Student: What is the target?

Tutor: It is a phosphotyrosine protein phosphatase from Sphingomonadales, possibly just one domain. The site combines helices and loops, with several acidic side chains beside hydrophobic ones.

Student: The target sequence is: MKKVLFVCSQNRLRSPTAEQIFADHPGIEVSSAGTNADADNPLTPELVRWADMIFVMERTHREKLQRRFRGDLKSARIICLSIPDDYAFMDDGLVRLLRAKVGPHLPWKQPYQVVSGFSLATAPSPPHIRA

The starting antibody Fv, numbered sequentially along each chain, is: VH: DVQLQESGPSLVKPSQTLSLTCSVTGDSITGNAWSWIRKFPGNRLEYMGYVYSENGAIYNPSLKSRISITRDTSKNQYYLDLNSVTTEDTATYYCANINLQYWGQGTLVTVSA VL: DIVLTQSPATLSVTPGNSVSLSCRASQSVRKFVHWYQQKSHESPRLLIKAASTLESGIPSRFSGSGSGTDFTLSINSVETEDFGMYFCQQANTRLYTFGGGTKLEIK

Predicted structure:
């Protein structure tokens, strides 16, 4: 189960959209956070240590992540998507862009397939990150 | 051709749980998010929250202790449970997709002794 | 906590005339306001996305403008089928809020 974290500034629009659309993707567990202290779900050392992959929306997010959480990153992959803060939550254009840019980095096979009458495992729900 | 339809009781007694079902046809509920909205007498709309995964839901803080939104992907349905209702919960309840482009027809739920 | 205030509460108009409906946000929502029409016994119908983008299938007499805190829905040459309730909704947060509505009625 690969643990995937999506990061933007405020965790209001871009990173929650990404978390939502990939929540059912097989073989991953998703969460989202923001770099700013007043974000809906601010980044924590625990979230950073939890992640195997981190998608950031902008280069400044990667810079903040690397500066503030250097000791927590360990060997996590950080991928910058270069998606500007121009979209409402679940905007159709944002969804298409996220699927195109994130999809190629995700696993395409299920961890288990039962030999008879099997169903594909769905990713478990991320921690509830309510404001 | 996504279609949503609410179902459930039209009358609920105070202190009981209001339970509604939204049946979705024309698309799978996986990979998307699904809303509940209610309209009070007097035309006030309130966004109640949404569900996006088996254990992933986001709720209006005013309802947080009383609300649960869940889904069943095998039935292509999602659900609203609102606990400990009062007459102030009398409203027309709508299910809708996350972008509020597709709405059910709405179901009036009256909370009365 | 984003409050949307719609005005006027009721607007009476003779068909053929043009009207504008106001929606004001308690804080900036950038351009992320949507507009809905709701006729009696019907579900809300999305008209305008993101302040100014007309939804597919909506007549061109509807238009929207604004950003930040002040938004306007305009109806050019009102037709009899246009009467009903009109709501604005902010989508700058994922817990949406709605305005109180404007009732458009035929004079």
């Amino acid at each position: 189960m690969k643990k995937v974290l999506f990061v933007c500034s405020q965790n209001r629009l871009r990173s929650p959209t990404a978390e939502q659309i990939f929540a059912d993707h097989p073989g991953i567990e998703v969460s989202s956070a923001g770099t700013n202290a007043d974000a809906d779900n601010p980044l924590t050392p625990e979230l950073v240590r939890w992640a195997d992959m981190i998608f950031v929306m902008e280069r400044t997010h990667r810079e903040k992540l690397q500066r503030r959480f250097r000791g927590d990153l360990k060997s996590a992959r950080i991928i910058c998507l270069s998606i500007p803060d121009d979209y409402a939550f679940m905007d159709d254009g944002l969804v298409r862009l996220l699927r195109a840019k994130v999809g190629p980095h995700l696993p395409w096979k299920q961890p288990y397939q039962v030999v008879s009458g099997f169903s594909l495992a769905t990713a478990p729900s991320p921690p509830h990150i309510r404001a | 051709d996504v279609q949503l339809q609410e179902s459930g009781p039209s009358l609920v007694k105070p202190s009981q749980t209001l339970s509604l079902t939204c049946s979705v046809t024309g698309d799978s509920i996986t990979g998307n998010a699904w809303s509940w909205i209610r309209k009070f007498p007097g035309n006030r709309l309130e966004y109640m929250g949404y569900v996006y995964s088996e254990n992933g839901a986001i709720y209006n803080p005013s309802l947080k202790s009383r609300i649960s939104i869940t889904r069943d992907t095998s039935k292509n349905q999602y659900y609203l449970d609102l606990n400990s209702v009062t007459t102030e919960d009398t409203a027309t309840y709508y299910c809708a997709n996350i972008n509020l482009q597709y709405w059910g027809q709405g179901t009036l739920v009256t909370v009365s002794a | 906590d984003i409050v949307l205030t719609q005005s006027p509460a009721t607007l009476s108009v003779t068909p053929g005339n043009s009207v504008s409906l106001s929606c004001r946000a308690s804080q900036s929502v950038r351009k992320f306001v949507h507009w809905y029409q709701q006729k009696s016994h019907e579900s809300p119908r999305l008209l305008i996305k993101a302040a100014s983008t007309l939804e597919s299938g909506i007549p061109s007499r509807f238009s929207g403008s604004g950003s930040g805190t002040d938004f306007t829905l305009s109806i050019n040459s009102v037709e009899t089928e246009d009467f009903g309730m009109y709501f604005c909704q902010q989508a700058n947060t994922r817990l949406y809020t709605f305005g109180g509505g404007t009732k458009l009625e035929i004079k």

Tutor: Every structure and binding outcome here is a model's prediction, with nothing measured in an assay. Each step modifies the incumbent, the best design so far, and is compared with it.

Student: The first step makes heavy Tyr50→His and light Phe32→Val. The tyrosine lies against target Gln20 and Phe89, the phenylalanine against Leu13, Asp86, Tyr87 and Ala88. Does the variant hold on as well?

Tutor: No, it is predicted to hold less well. His50 keeps Phe89 and hydrogen-bonds to Gln20, but Val32 reaches only Ala88. Lost aromatic surface may be the cost, though either replacement could be responsible.

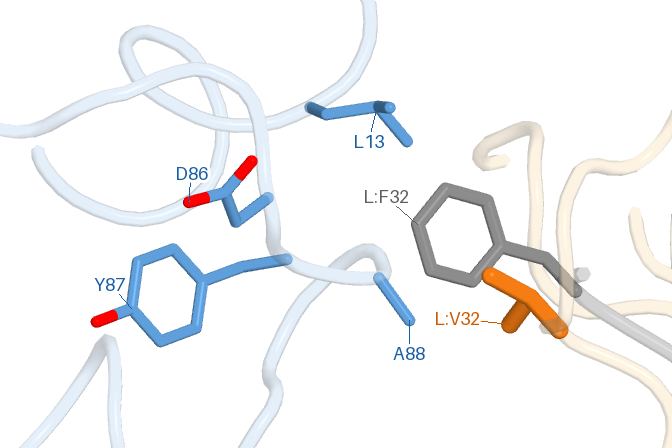
Light Phe32→Val beside target Leu13, Asp86, Tyr87 and Ala88, with the old side chain gray, the new orange and the target blue. These views use one predicted model apiece and draw its polar contacts as dashes; the text goes by what most predictions agree on, which may be fewer bonds.

Student: Light Asn92 grazes target Arg12 and Leu13, while light Leu95 has no steady contact. Are Asn92→Glu and Leu95→Trp likely to hurt?

Tutor: No, predicted binding stays about the same, so the incumbent stands. Glu92 only brushes Leu13 and Trp95 engages nothing, suggesting that both are peripheral.

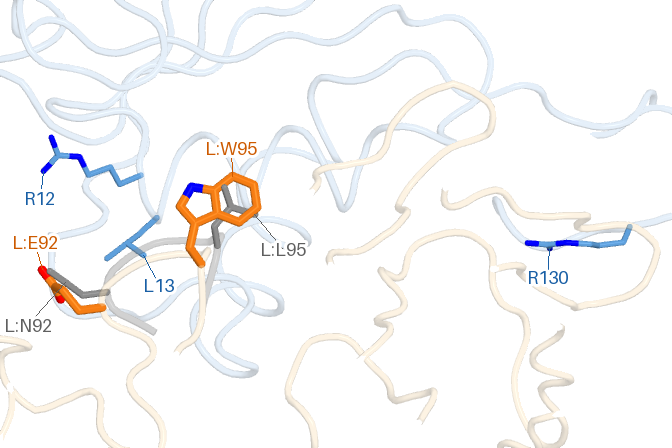
Light Asn92→Glu and Leu95→Trp, with target Arg12, Leu13 and Arg130.

Student: Heavy Ile98, in CDR-H3, rests on target Phe89 and Met90. Does Ile98→Thr retain less affinity?

Tutor: No, the modelled affinity is similar, and Ile98 stays. Threonine, also branched and compact, touches both residues, which may suffice even though neighboring heavy Asn99 loses Met90.

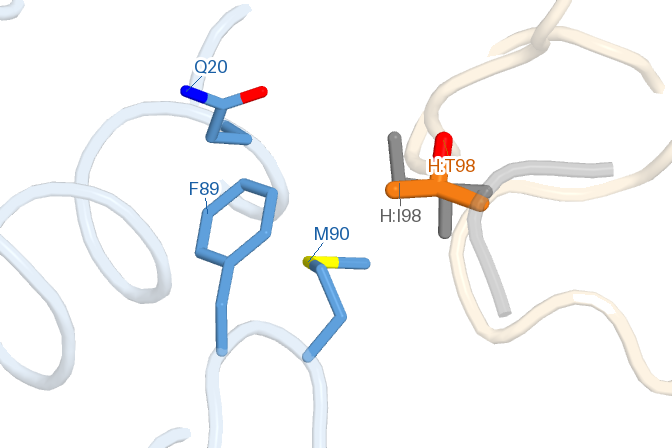
Heavy Ile98→Thr near target Gln20, Phe89 and Met90.

Student: Heavy Ile98→Arg changes that same contact, alongside heavy Asn55→His at a position with no steady partner. How well does this bind?

Tutor: Probably far less well. His55 stays unengaged and Arg98 still meets Phe89 and Met90, but heavy Asn99 and light Tyr96 lose their contacts there. A long, charged side chain may disturb this hydrophobic patch, although its effect isn't isolated.

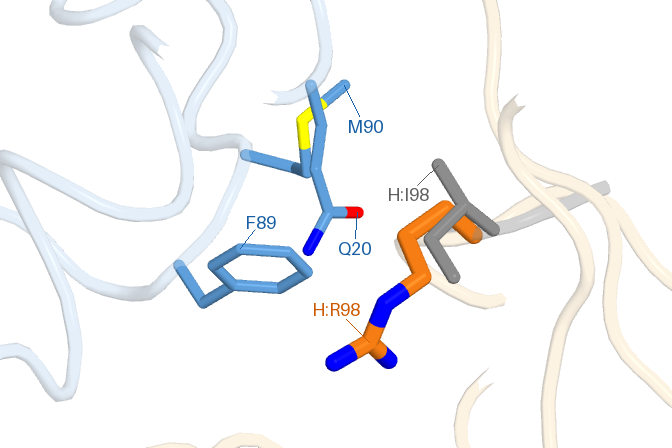
Heavy Ile98→Arg near target Gln20, Phe89 and Met90.

Student: Next come heavy Asn55→Arg, at that unengaged CDR-H2 position, and light Arg94→Lys, where the arginine leans on target Pro16 and Phe89. Does the variant hold on as well?

Tutor: Yes, and better in the prediction, so it becomes the incumbent. Lys94 keeps Phe89, and Arg55 finds no steady partner. These contacts don't explain the gain.

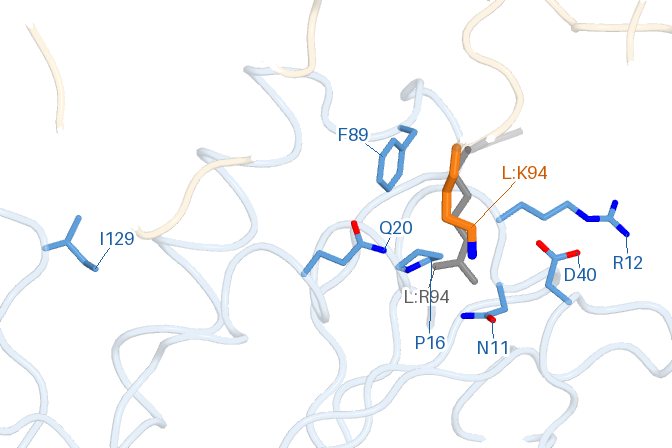
Light Arg94→Lys amid target residues including Arg12, Pro16, Gln20 and Phe89.

Student: Is reverting that unpartnered arginine alone, heavy Arg55→Asn, likely to hurt?

Tutor: Yes, it likely weakens binding, so Arg55 stays. Asparagine makes no steady contact either. The arginine evidently contributes, perhaps through longer-range attraction to the acidic site.

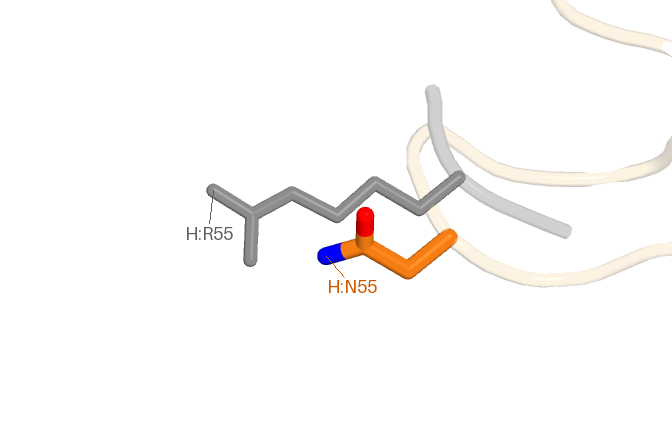
Heavy Arg55→Asn, with no target residue close enough to draw.

Student: Heavy Tyr50 now hydrogen-bonds to target Gln20 and packs against both it and Phe89. Does Tyr50→Glu retain less affinity?

Tutor: Yes, far less is predicted. Glutamate keeps the hydrogen bond but loses all the packing. The ring seems to matter more than the bond, and a negative charge may sit poorly here.

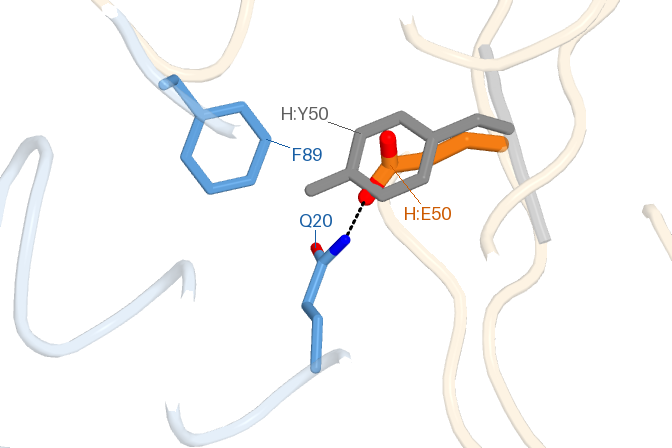
Heavy Tyr50→Glu beside target Gln20 and Phe89.

Student: Heavy Gly31 bonds through its backbone to target Arg99. Heavy Asn99 lies against Met90 and hydrogen-bonds to its backbone and to Asp92. How does binding fare after Gly31→Lys and Asn99→Ser?

Tutor: It is probably weaker. Lys31 merely grazes target Arg99, and the shorter Ser99 keeps only Asp92. New polar contacts elsewhere apparently cannot make up for these losses.

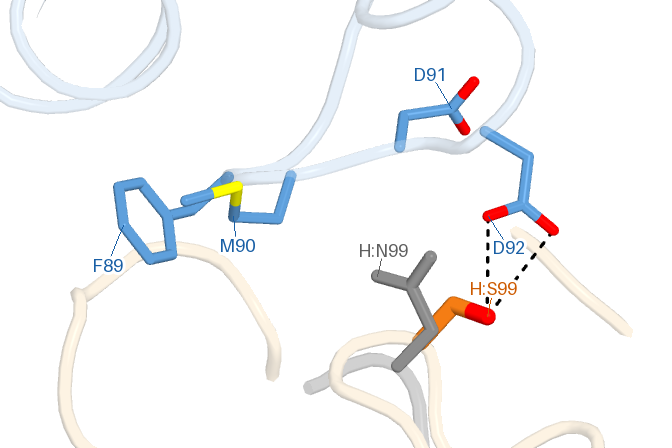
Heavy Asn99→Ser near target Phe89, Met90, Asp91 and Asp92.

Student: Light Arg30 forms a salt bridge with target Asp85 and bonds to its backbone, while light Asn92 brushes Leu13. With Arg30→Thr and Asn92→Val, does the variant hold on as well?

Tutor: No, its modelled hold is much weaker. Thr30 loses Asp85, and Val92 only skims Arg12 and Leu13. The missing charge pair is the likelier cause, though the two come together.

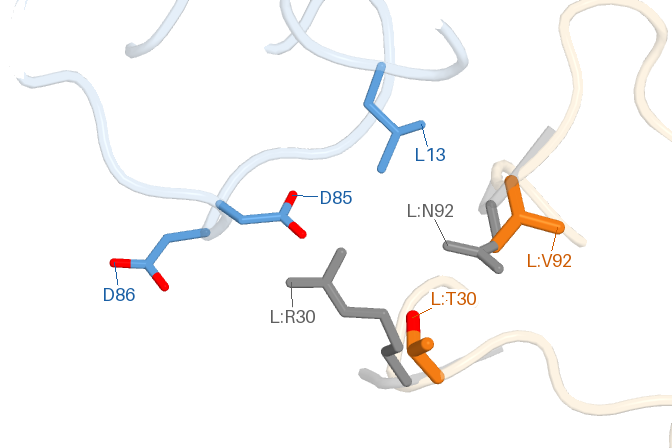
Light Arg30→Thr and Asn92→Val, with target Leu13, Asp85 and Asp86.

Student: Heavy Ala33, in CDR-H1, scarcely reaches target Met90. Is Ala33→Leu likely to hurt?

Tutor: No, it should help, and this becomes the incumbent. Leucine packs against Gln20 and Met90, plausibly filling space that alanine leaves empty with a nonpolar side chain suited to methionine.

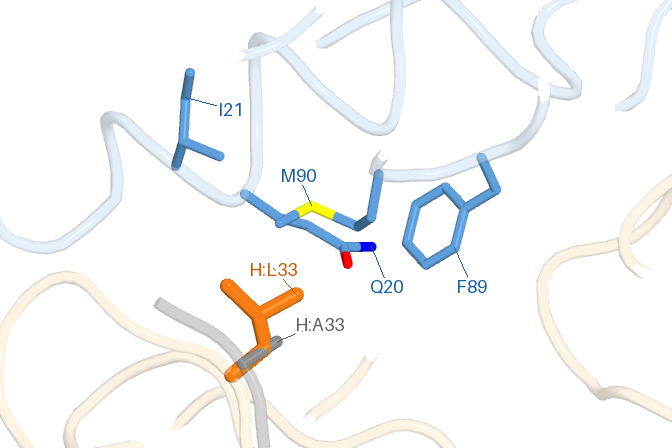
Heavy Ala33→Leu near target Gln20, Ile21, Phe89 and Met90.

Student: Heavy Ile58 grazes target Gln20, and heavy Gln101 has no steady contact. Does a variant with Ile58→Glu and Gln101→Tyr retain less affinity?

Tutor: No, it is predicted to have more, and both carry forward. Glu58 remains marginal, while Tyr101 lies against target Asp92 and hydrogen-bonds to it. Light Lys49 gains a salt bridge to Asp92, and light Ala91 and Tyr96 engage Phe89. The tyrosine's reach may tighten this region, but the credit belongs to the pair.

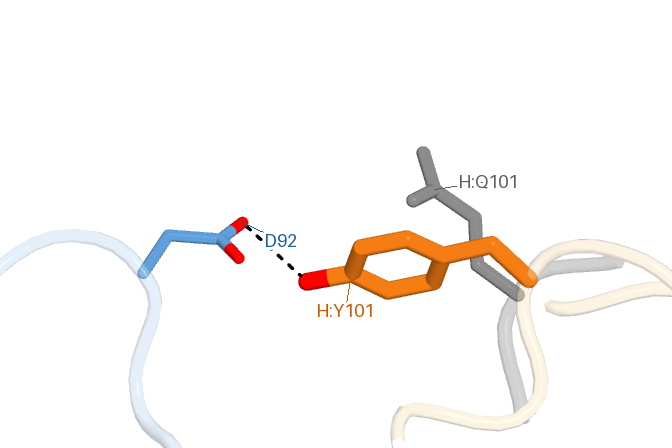
Heavy Gln101→Tyr beside target Asp92.

Student: Heavy Ser53 brushes target Ala23 and Asp24, and light Phe32 covers Asp86, Tyr87 and Ala88. After Ser53→Asn and Phe32→Trp, how well does it bind?

Tutor: Probably much less well. Asn53 settles against Ala23 and Trp32 keeps the same partners, but heavy Glu54 approaches the like-charged Asp24, and light Ala91 loses its backbone bond to Phe89. Extra bulk at either position may shift the fit.

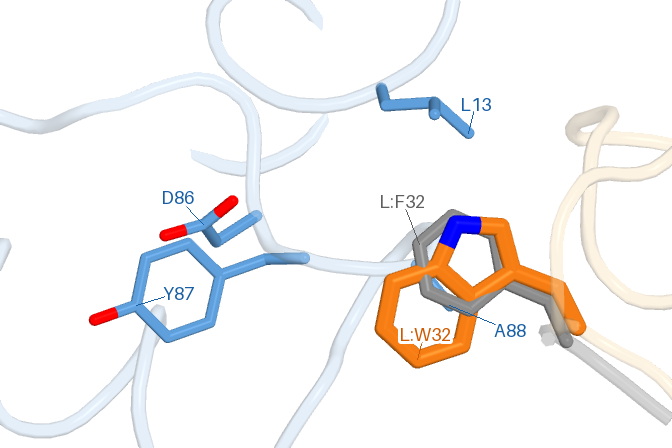
Light Phe32→Trp beside target Leu13, Asp86, Tyr87 and Ala88.

Student: Heavy Tyr52 rests on target Gln20 and Ala23, and heavy Glu58 grazes Gln20. With Tyr52→Gly and Glu58→Leu, does the variant hold on as well?

Tutor: No, the predicted hold is far weaker. Gly52 hardly reaches the target, Leu58 has no steady contact, and heavy Tyr50 loses Gln20. Removing the ring plausibly leaves this helix poorly covered, though Leu58 may contribute.

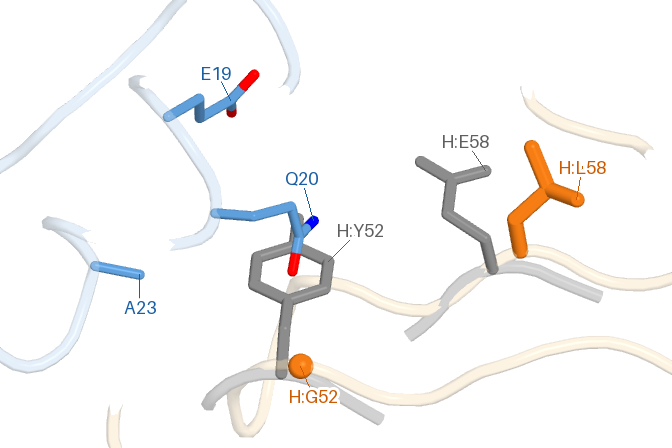
Heavy Tyr52→Gly and Glu58→Leu, with target Glu19, Gln20 and Ala23.

Student: Heavy Tyr101 touches and hydrogen-bonds to target Asp92, and light Ala91 pairs backbone to backbone with Phe89. Are Tyr101→Asp and Ala91→Gly likely to hurt?

Tutor: Yes, they likely weaken binding. Asp101 puts a negative charge beside Asp92, light Lys49 loses its salt bridge, and Gly91 loses the backbone bond. Repulsion and a more flexible loop could both be involved.

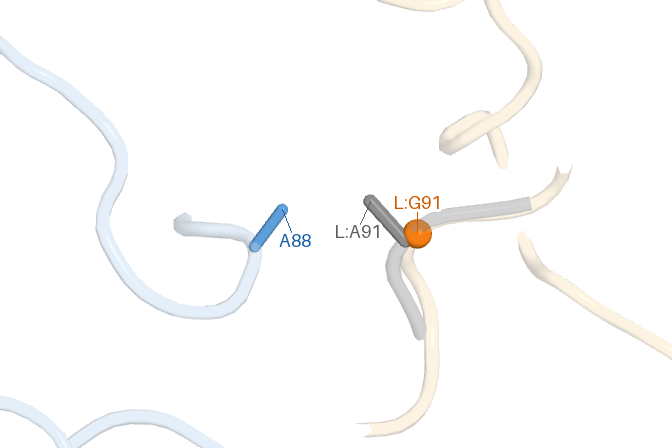
Light Ala91→Gly near target Ala88.

Student: Heavy Leu33 contacts target Gln20 and Met90, while light Lys94 now rests on both Pro16 and Phe89. Does a variant with Leu33→Glu and Lys94→Gln retain less affinity?

Tutor: Yes, far less is expected. The model cannot place this binder confidently, so no contacts can be trusted. Burying a charge beside Met90 might be costly, as might losing the lysine.

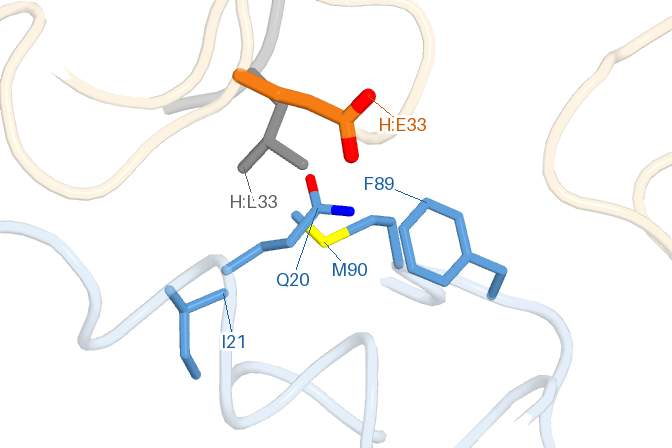
Heavy Leu33→Glu with target Gln20, Ile21, Phe89 and Met90.

Student: Heavy Gly31 now makes backbone bonds to target Asp24 and Arg99, and heavy Glu58 brushes Gln20. How does binding fare after Gly31→Thr and Glu58→Asp?

Tutor: It is probably weaker. Asp58 gains a hydrogen bond to Gln20, but Thr31 loses both bonds. Lysine also loses backbone bonding here, so glycine may allow a closer approach, though neither replacement appears alone.

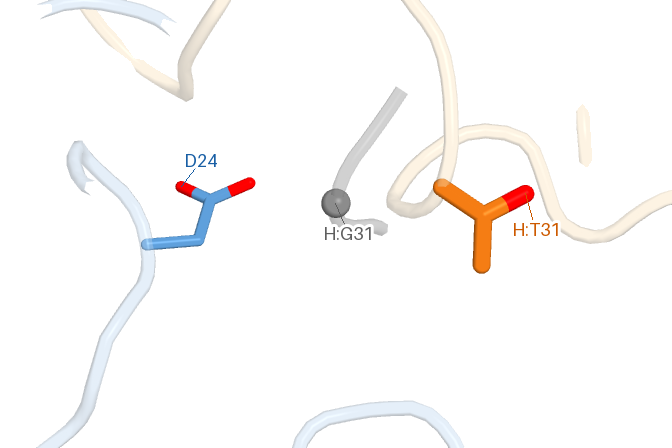
Heavy Gly31→Thr near target Asp24.

Student: Light Lys94→Tyr replaces the side chain lying on target Pro16 and Phe89. Does the variant hold on as well?

Tutor: No, it is predicted to hold far less well. Tyr94 makes no steady contact, and the light chain also loses its Asp92 salt bridge and Phe89 backbone bond. Arginine and lysine both pack here, suggesting that a flexible, positive side chain fits where a rigid ring cannot.

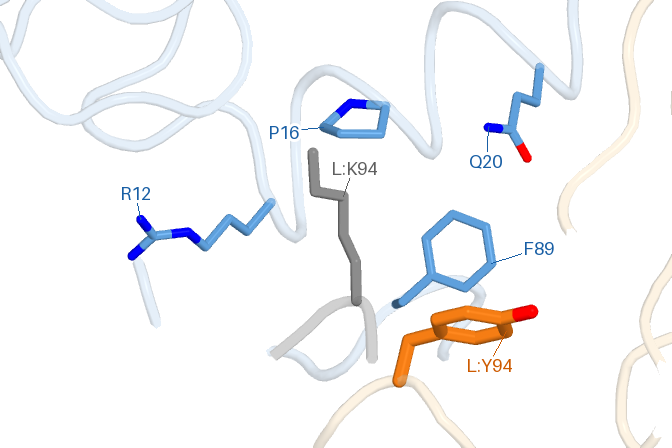
Light Lys94→Tyr near target Arg12, Pro16, Gln20 and Phe89.

Student: Which design is best overall?

Tutor: The incumbent carrying heavy Ala33→Leu, Asn55→Arg, Ile58→Glu and Gln101→Tyr, plus light Arg94→Lys. It is predicted to bind far better than the start, with a confidently modelled interface.

Its sequence is: VH: DVQLQESGPSLVKPSQTLSLTCSVTGDSITGNLWSWIRKFPGNRLEYMGYVYSERGAEYNPSLKSRISITRDTSKNQYYLDLNSVTTEDTATYYCANINLYYWGQGTLVTVSA VL: DIVLTQSPATLSVTPGNSVSLSCRASQSVRKFVHWYQQKSHESPRLLIKAASTLESGIPSRFSGSGSGTDFTLSINSVETEDFGMYFCQQANTKLYTFGGGTKLEIK

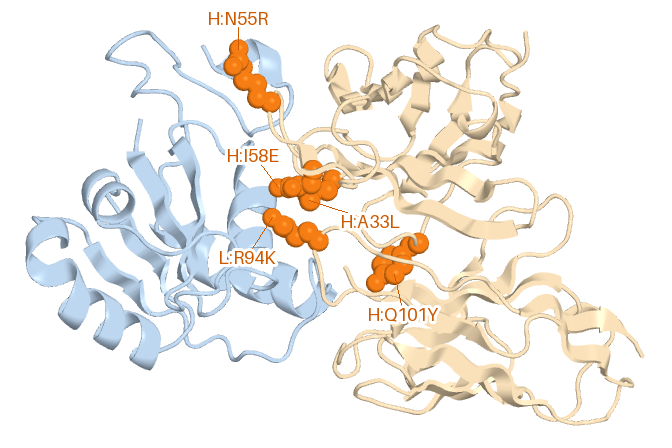
The final complex, with the target pale blue, the binder pale orange and side chains differing from the start as orange spheres.

Student: What does this target want from a binder?

Tutor: The predictions favor close packing around target Phe89, Met90 and Gln20: tyrosine at heavy 50, leucine at heavy 33, a compact branched residue at heavy 98 and lysine at light 94. With less certainty, since these change only in pairs, they favor tyrosine at heavy 52 against the helix, phenylalanine at light 32 over target Asp86 to Ala88, and keeping the backbone bonds involving heavy Gly31, heavy Asn99 and light Ala91.

The target's acids take positive or hydrogen-bonding partners: light Arg30 for Asp85, heavy Arg71 for Asp24, and light Lys49 with heavy Tyr101 for Asp92. Arginine is also favored at heavy 55, despite making no steady contact. The predictions argue against glutamate at heavy 50 and tyrosine at light 94 and, more tentatively, against charge at heavy 33 or 98, an acid facing target Asp92, and either shrinking or enlarging light Phe32.